# Nanobody substitutions against a Venturia AA1-like domain-containing protein

Target, an AA1-like domain-containing protein from Venturia: MVSFTTLFATVAATASIVAASPFTRPDPPTTSACGGSNDEVLKITDFFSRKYDGINIATLGFNISATNGGELNFRCAPYDPAIDATAAQFEDKRVYFCAKDSSFSFSFENAANQLYLWQTIVTDTNILVGNGTIPNYCHAGGSSQTDMVCQQVADVNITMVQSA

Starting nanobody, numbered sequentially along the chain: EVQLVESGGGLVQAGGSLRLSCAASGSVFSNPLMGWYRQAPGKQRVVVASIFSPTRTSYSNSVKGRFTISRDNAKNTVYLQMNSLKPEDTAVYYCWLFGVRLERYWGQGTQVTVSS

A model of the two together, with the target as the first chain:
Amino acid sequence: MVSFTTLFATVAATASIVAASPFTRPDPPTTSACGGSNDEVLKITDFFSRKYDGINIATLGFNISATNGGELNFRCAPYDPAIDATAAQFEDKRVYFCAKDSSFSFSFENAANQLYLWQTIVTDTNILVGNGTIPNYCHAGGSSQTDMVCQQVADVNITMVQSA
Amino acid sequence: EVQLVESGGGLVQAGGSLRLSCAASGSVFSNPLMGWYRQAPGKQRVVVASIFSPTRTSYSNSVKGRFTISRDNAKNTVYLQMNSLKPEDTAVYYCWLFGVRLERYWGQGTQVTVSS
Repeated sequence: MVSFTTLFATVAATASIVAASPFTRPDPPTTSACGGSNDEVLKITDFFSRKYDGINIATLGFNISATNGGELNFRCAPYDPAIDATAAQFEDKRVYFCAKDSSFSFSFENAANQLYLWQTIVTDTNILVGNGTIPNYCHAGGSSQTDMVCQQVADVNITMVQSA
Repeated sequence: EVQLVESGGGLVQAGGSLRLSCAASGSVFSNPLMGWYRQAPGKQRVVVASIFSPTRTSYSNSVKGRFTISRDNAKNTVYLQMNSLKPEDTAVYYCWLFGVRLERYWGQGTQVTVSS
């Protein structure tokens, strides 16, 4: 049996890892592990981002809510555990918790307006994942000539499936 | 582009301990979601442990209480401390992480063999 090939590299760490968020509502275990095909569909609303330089997102946020009569409904923003607060500057190449101790994590690709979601379920070793494009419209933000605000123009449903 | 390198495997007597390491290289990114799978000979790859934050980890029932997953954020490295090893823990151990677009990256694996 042959295994291996070893390459070593160090990737600089960027964030401390952090304590529980009281606003996270983990799903009850109606688990996809029950053999049903009960994909969770989440609704994304009220997405907002601000680009003071007209290019790079400084701040963003959006709402996640259940679509199948569930109780999930909360605001997601890029939580930074190193400062125990919403990150002061958003980074495209980073996965954020939605809030302190959230069951949800996300990344957002600015150039494609693409949202990527991870959901951990407290009684399950699997992680649910989904993604979708957020249609938004950008306009002058008013604080400078380059200031830009982008706002969601249509609701988005994201189907969450078990990651392999 | 992203490469994962496992180390720390080997042969150990039942009841012994090993510590596995998995370091990510390639594209610079920050991702808190990492974990371990293992594959015993002739069997499917199964979950061992996952880490989402220092306070949010999960373990398969077969390893709870014996294995501990941890992460060094400065090095983007995940560890698996394996104590009280049993012959049924013999497997190739693979680490994984998610890329920022839901890609799942796997290491090449490191062999752990527990002799009775």

All structures and changes in binding were computed, not measured.

## Round 1: P32V + F98Y

For the binder carrying P32V + F98Y, predicted association was favored over the starting sequence. In CDR3, Y98 kept the packing against target W118 and V129, lost target I127, and added a hydrogen bond to target S163, as its hydroxyl allows. In CDR1, V32 only grazed target V95, whereas proline had packed against target V95 and F97. The pose shifted and binder N31 gained hydrogen bonds, so the benefit could not be assigned to either substitution. Both entered the parent sequence.

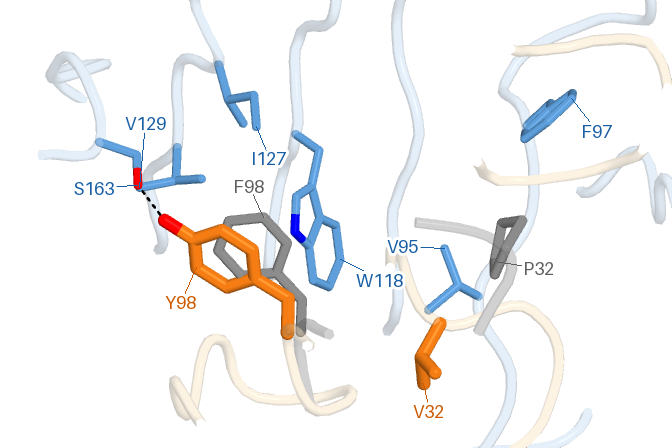
P32V + F98Y near target V95, F97, W118 and S163, with old side chains gray, new ones orange and target residues blue. In every panel, a dashed line is a polar contact in that particular model; the text counts only contacts that most of the models share.

## Round 2: L33P + T57I + S58A

With L33P + T57I + S58A in place, modelled binding was stronger than for the parent sequence. P33 retained leucine's contact with target I127 and also reached target W118, plausibly because its compact ring suited this hydrophobic patch. In CDR2, A58 settled against target T125, which serine had only brushed, while I57 made no lasting contact. Binder F52 gained target S103 and F104. All three substitutions were carried forward.

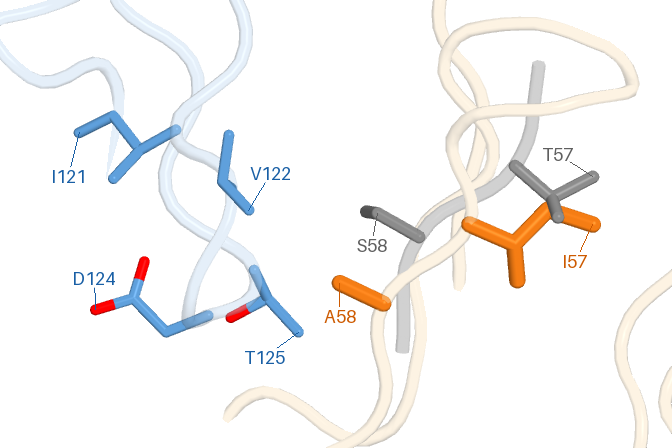
T57I + S58A near target I121, V122, D124 and T125.

## Round 3: W96M + R104L

Predicted binding went up with W96M + R104L. In CDR3, R104 had by then only grazed target S163 and A164. L104 packed against target A164, as did binder framework residue Y37, suggesting that the target's C-terminus accommodated nonpolar packing. Binder position 96 remained marginal to the interface. The pair joined the parent sequence.

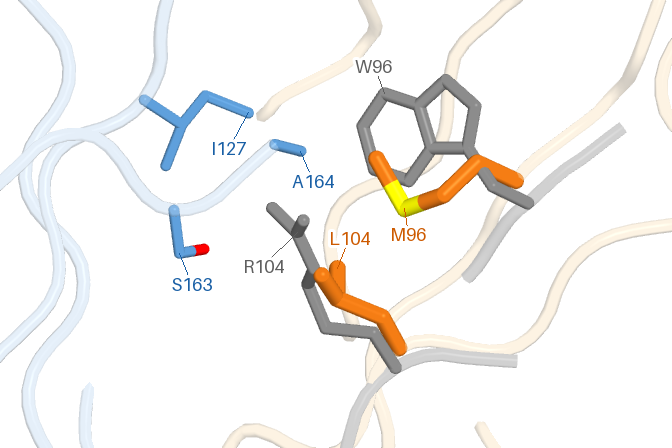
W96M + R104L near target I127, S163 and A164.

## Round 4: N31S + Y59L

When N31S + Y59L was made, the binder was predicted to bind worse. S31 kept the hydrogen bond to the target V95 backbone and gained contacts with target Y96 and S105, but lost target P81. Binder position 59 barely reached target T125 with either side chain. The cost may have arisen elsewhere, as binder F52 lost target W118 and Q119. The parent sequence was kept.

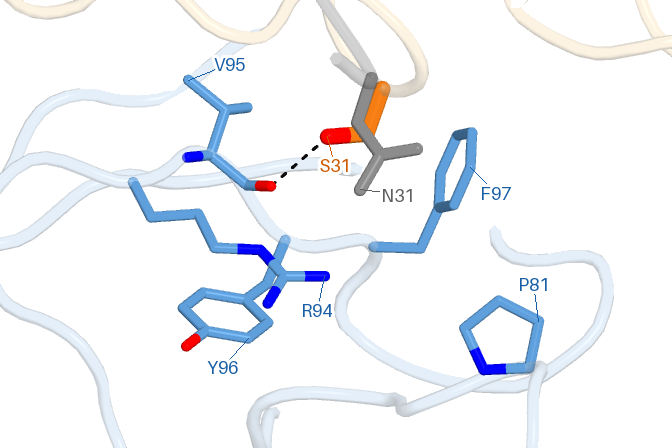
N31S near target P81, V95, Y96 and F97.

## Round 5: F52T + T55G

Introducing F52T + T55G sharply lowered predicted binding, and the pair was dropped. F52 had covered a broad target surface comprising F97, S103 to S105 and W118 to T120. The much smaller threonine only skimmed the target. Glycine, having no hydroxyl, also lost the hydrogen bond from binder T55 to target D101. Either loss could have contributed.

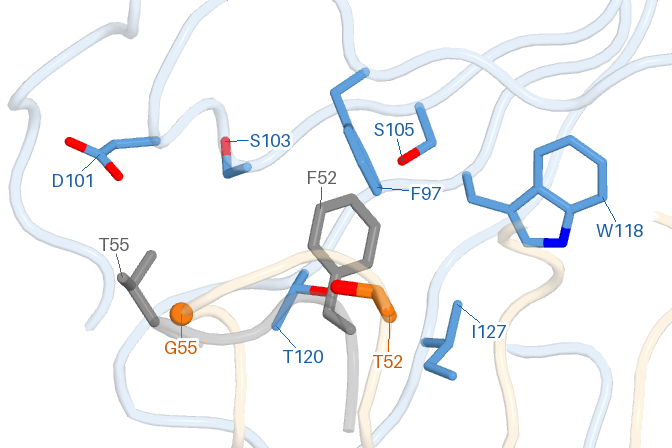
F52T + T55G near target F97, D101, W118 and T120.

## Round 6: G99N + L102Y

For the binder carrying G99N + L102Y, computed association was strongly disfavored relative to the parent sequence. Y102 preserved leucine's packing on target Y116, W118, V129 and G130 and added a hydrogen bond to target N131. N99, like glycine, hardly touched target W118. These local contacts did not explain the decline, although binder Y37, S50 and F52 each lost an interaction. Neither substitution was kept.

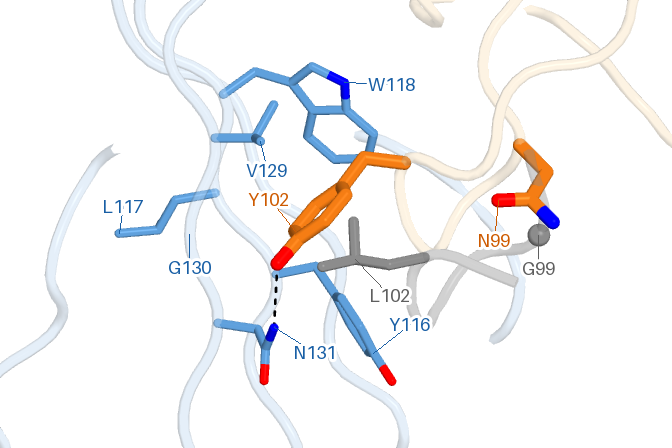
G99N + L102Y near target Y116, W118, V129 and N131.

## Round 7: P33F + S50A + S53P

With P33F + S50A + S53P in place, predicted binding was far weaker than for the parent sequence, which was retained. F33 kept target I127 but lost W118, and A50 could not reproduce serine's hydrogen bond to the target T125 backbone. P53 traded target F97 for V95, W118 and S105. The pose shifted, pulling binder N31 off target V95 and F97, so the new contacts appeared to come at the expense of established ones.

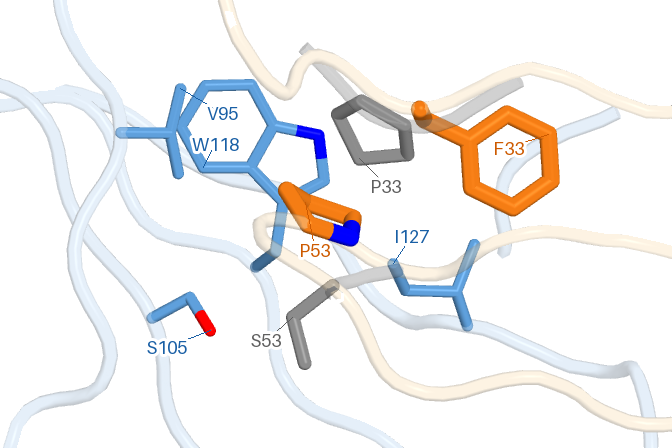
P33F + S53P near target V95, S105, W118 and I127, with the old binder laid onto the new pose.

## Round 8: F52S + A58N

Modelled binding went down with F52S + A58N. S52 formed a hydrogen bond to target T120 but gave up the ring's extensive packing, and binder R56 lost its hold on target S102. N58 reached target D124 as well as T125. The added contacts apparently did not compensate for the missing aromatic surface, and the pair was discarded.

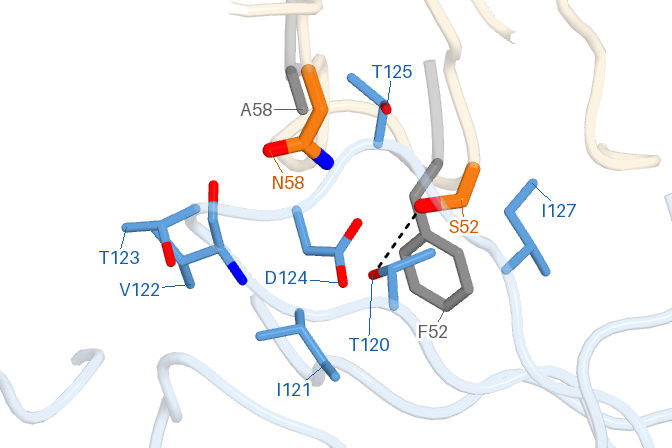
F52S + A58N near target T120, D124, T125 and I127.

## Round 9: M96W + Y98V + L104M

When M96W + Y98V + L104M was made, the binder was predicted to bind much worse. No reliable pose emerged, leaving the new contacts unknown. Valine lacked the ring and hydroxyl with which Y98 had engaged target W118, V129 and S163. This was a plausible cause, since W96 had been tolerated earlier, but the change at binder L104, which had packed on target A164, could also have mattered. The parent sequence stood.

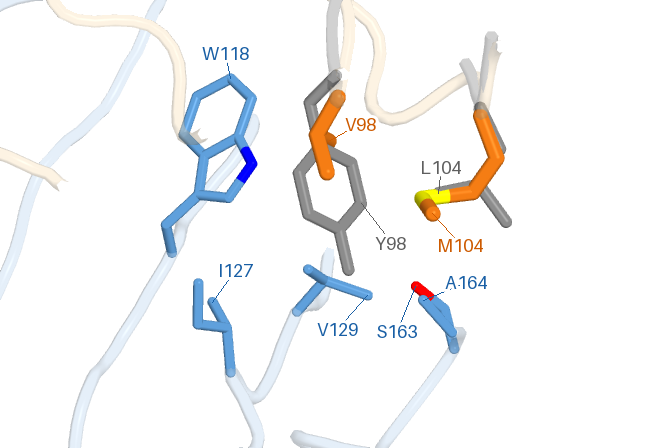
Y98V + L104M near target W118, V129, S163 and A164, with the variant laid onto the earlier design's pose.

## Round 10: P33L + Y59D + L102T

Introducing P33L + Y59D + L102T greatly reduced predicted binding. L33, like phenylalanine before it, contacted target I127 without W118. The shorter, more polar T102 kept target Y116, W118 and V129 but lost G130, and D59 had no stable contact. Thinner hydrophobic packing around target W118 may have contributed. None was carried forward.

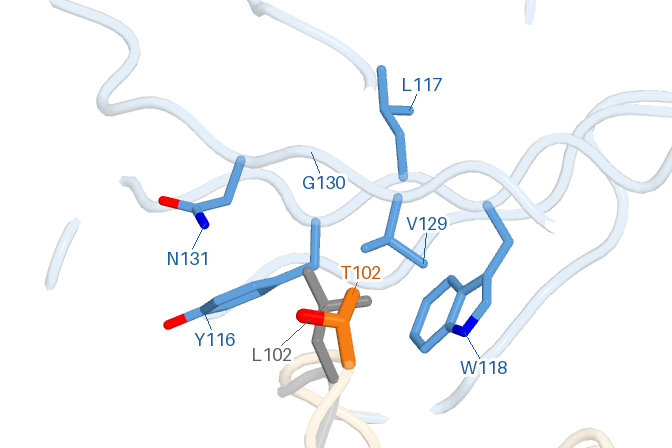
L102T near target Y116, W118, V129 and G130.

## Round 11: F52L + Y98L

For the binder carrying F52L + Y98L, predicted association was heavily disfavored relative to the parent sequence. L52 retained only target T120. L98 lay against target I127 and S163, without tyrosine's hydrogen bond or its packing on target W118 and V129. Hydrophobicity alone therefore seemed insufficient to replace the two flat rings, and both aromatic residues stayed.

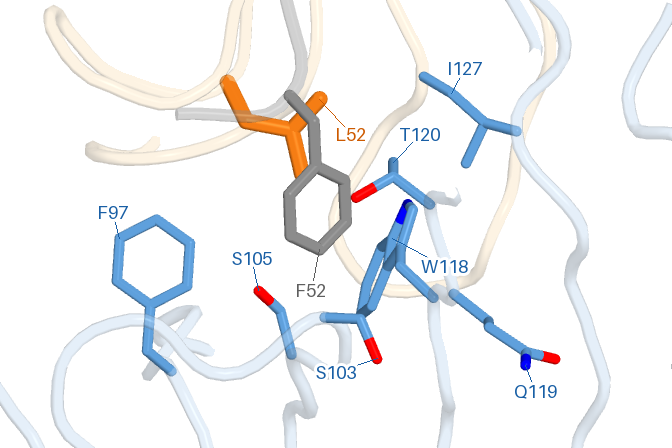
F52L near target F97, S105, W118 and T120.

## Round 12: S53Y + Y59T + M96V

With S53Y + Y59T + M96V in place, computed binding was much weaker than for the parent sequence. S53 had packed against target F97, whereas the bulky tyrosine only brushed that region. T59 and V96 lost their predecessors' faint contacts. The pose moved, and binder F29 gained target K93, S107 and Y116 while binder N31 lost target V95 and F97. The substitutions were set aside.

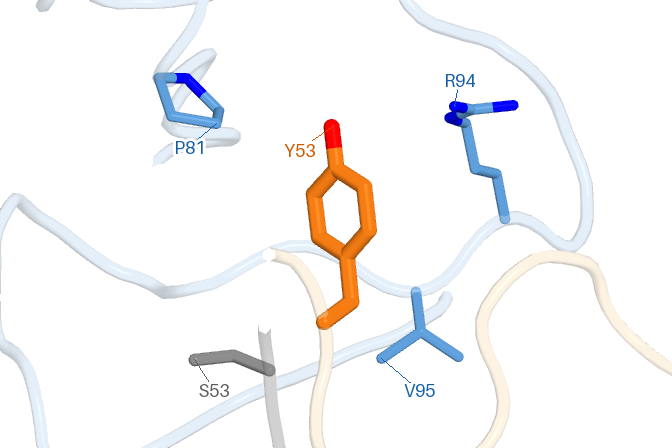
S53Y near target P81, R94 and V95, with the old binder laid onto the new pose.

## Round 13: S50N + T55R + L104Y

Predicted binding fell steeply with S50N + T55R + L104Y, although each new residue made plausible contacts. N50 kept the hydrogen bond to the target T125 backbone, R55 formed a salt bridge with target D101, and Y104 hydrogen-bonded to the target A164 backbone. However, binder F52 lost target S103, F104 and Q119, suggesting that the larger side chains disturbed its seating. The parent sequence was unchanged.

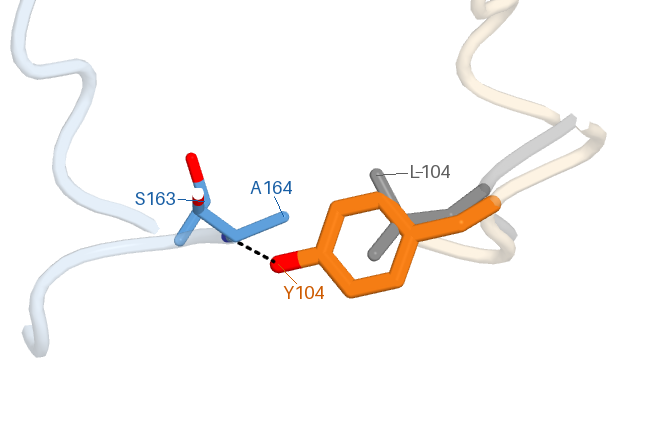
L104Y near target S163 and A164.

## Round 14: G99F + V100A

When G99F + V100A was made, the binder was predicted to bind far worse. F99 found no stable contact. V100 had packed on target V95, with a backbone hydrogen bond to target S107. In the shifted pose, A100 instead met target Y116, W118 and N131, and binder N31 and F52 both lost target F97. Replacing glycine may have altered the CDR3 conformation. The pair was not adopted.

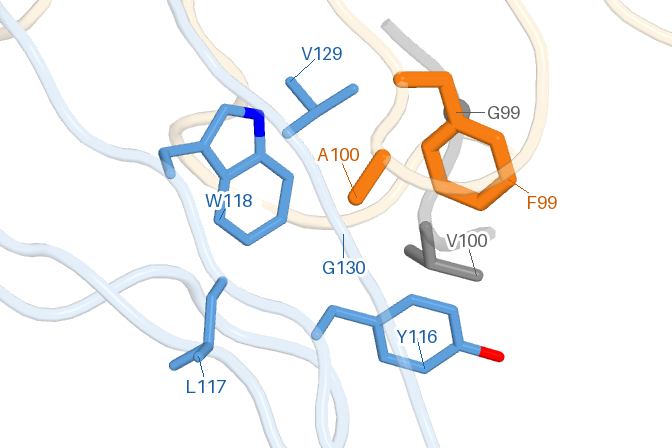
G99F + V100A near target Y116, W118 and V129, with the old binder laid onto the new pose.

## Round 15: S53T + Y98K

Introducing S53T + Y98K markedly lowered predicted binding, and no dependable pose was obtained. Lysine would have placed a flexible, charged chain where tyrosine had packed on target W118 and V129, a likely mismatch. The added methyl group of T53, at a position that had contacted target F97, could not be assessed separately. Neither substitution was retained.

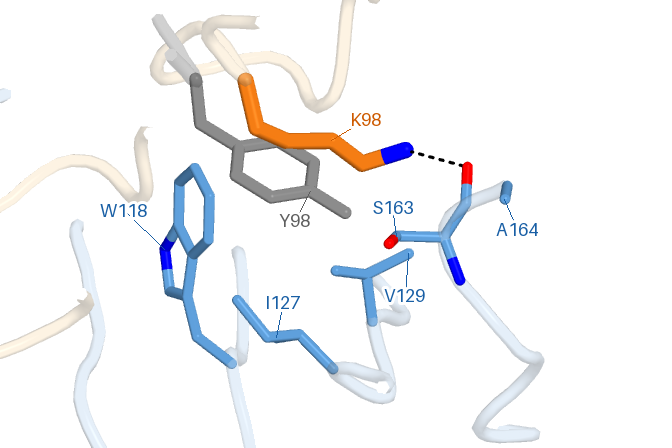
Y98K near target W118, I127, V129 and S163.

## Final design

The best design came from round 3 and carried P32V + L33P + T57I + S58A + W96M + F98Y + R104L. Its predicted binding was far better than that of the starting nanobody, and its interface was modelled with confidence.

Final sequence: EVQLVESGGGLVQAGGSLRLSCAASGSVFSNVPMGWYRQAPGKQRVVVASIFSPTRIAYSNSVKGRFTISRDNAKNTVYLQMNSLKPEDTAVYYCMLYGVRLELYWGQGTQVTVSS

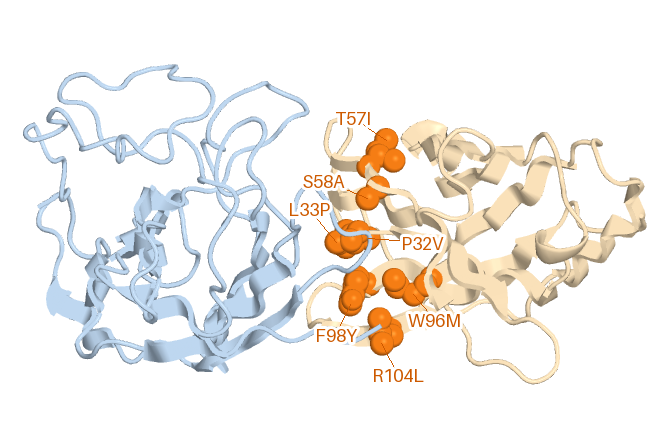
The final complex, with the target pale blue, the binder pale orange and side chains differing from the start as orange spheres.

## What the predictions favored

The predictions favored close packing around target W118, supplied by aromatic F52 and Y98, compact P33 and aliphatic L102 on the binder. Binder N31 and V100 held the target V95 region, and binder R101 formed a salt bridge with target E109. Small hydroxyl-bearing residues suited binder positions 50 and 55, bonding to the target T125 backbone and D101, while binder R56 bonded to the backbone of target D101 and S102. Nonpolar A58 and L104 on the binder suited target T125 and A164.

The predictions disfavored variants that removed the rings at binder positions 52 and 98, replaced P33 or L102, or enlarged S53 or G99. Extra hydrogen bonds or a salt bridge did not rescue variants that loosened F52 packing. Because substitutions were always tested in combination, these preferences for individual positions remained inferences.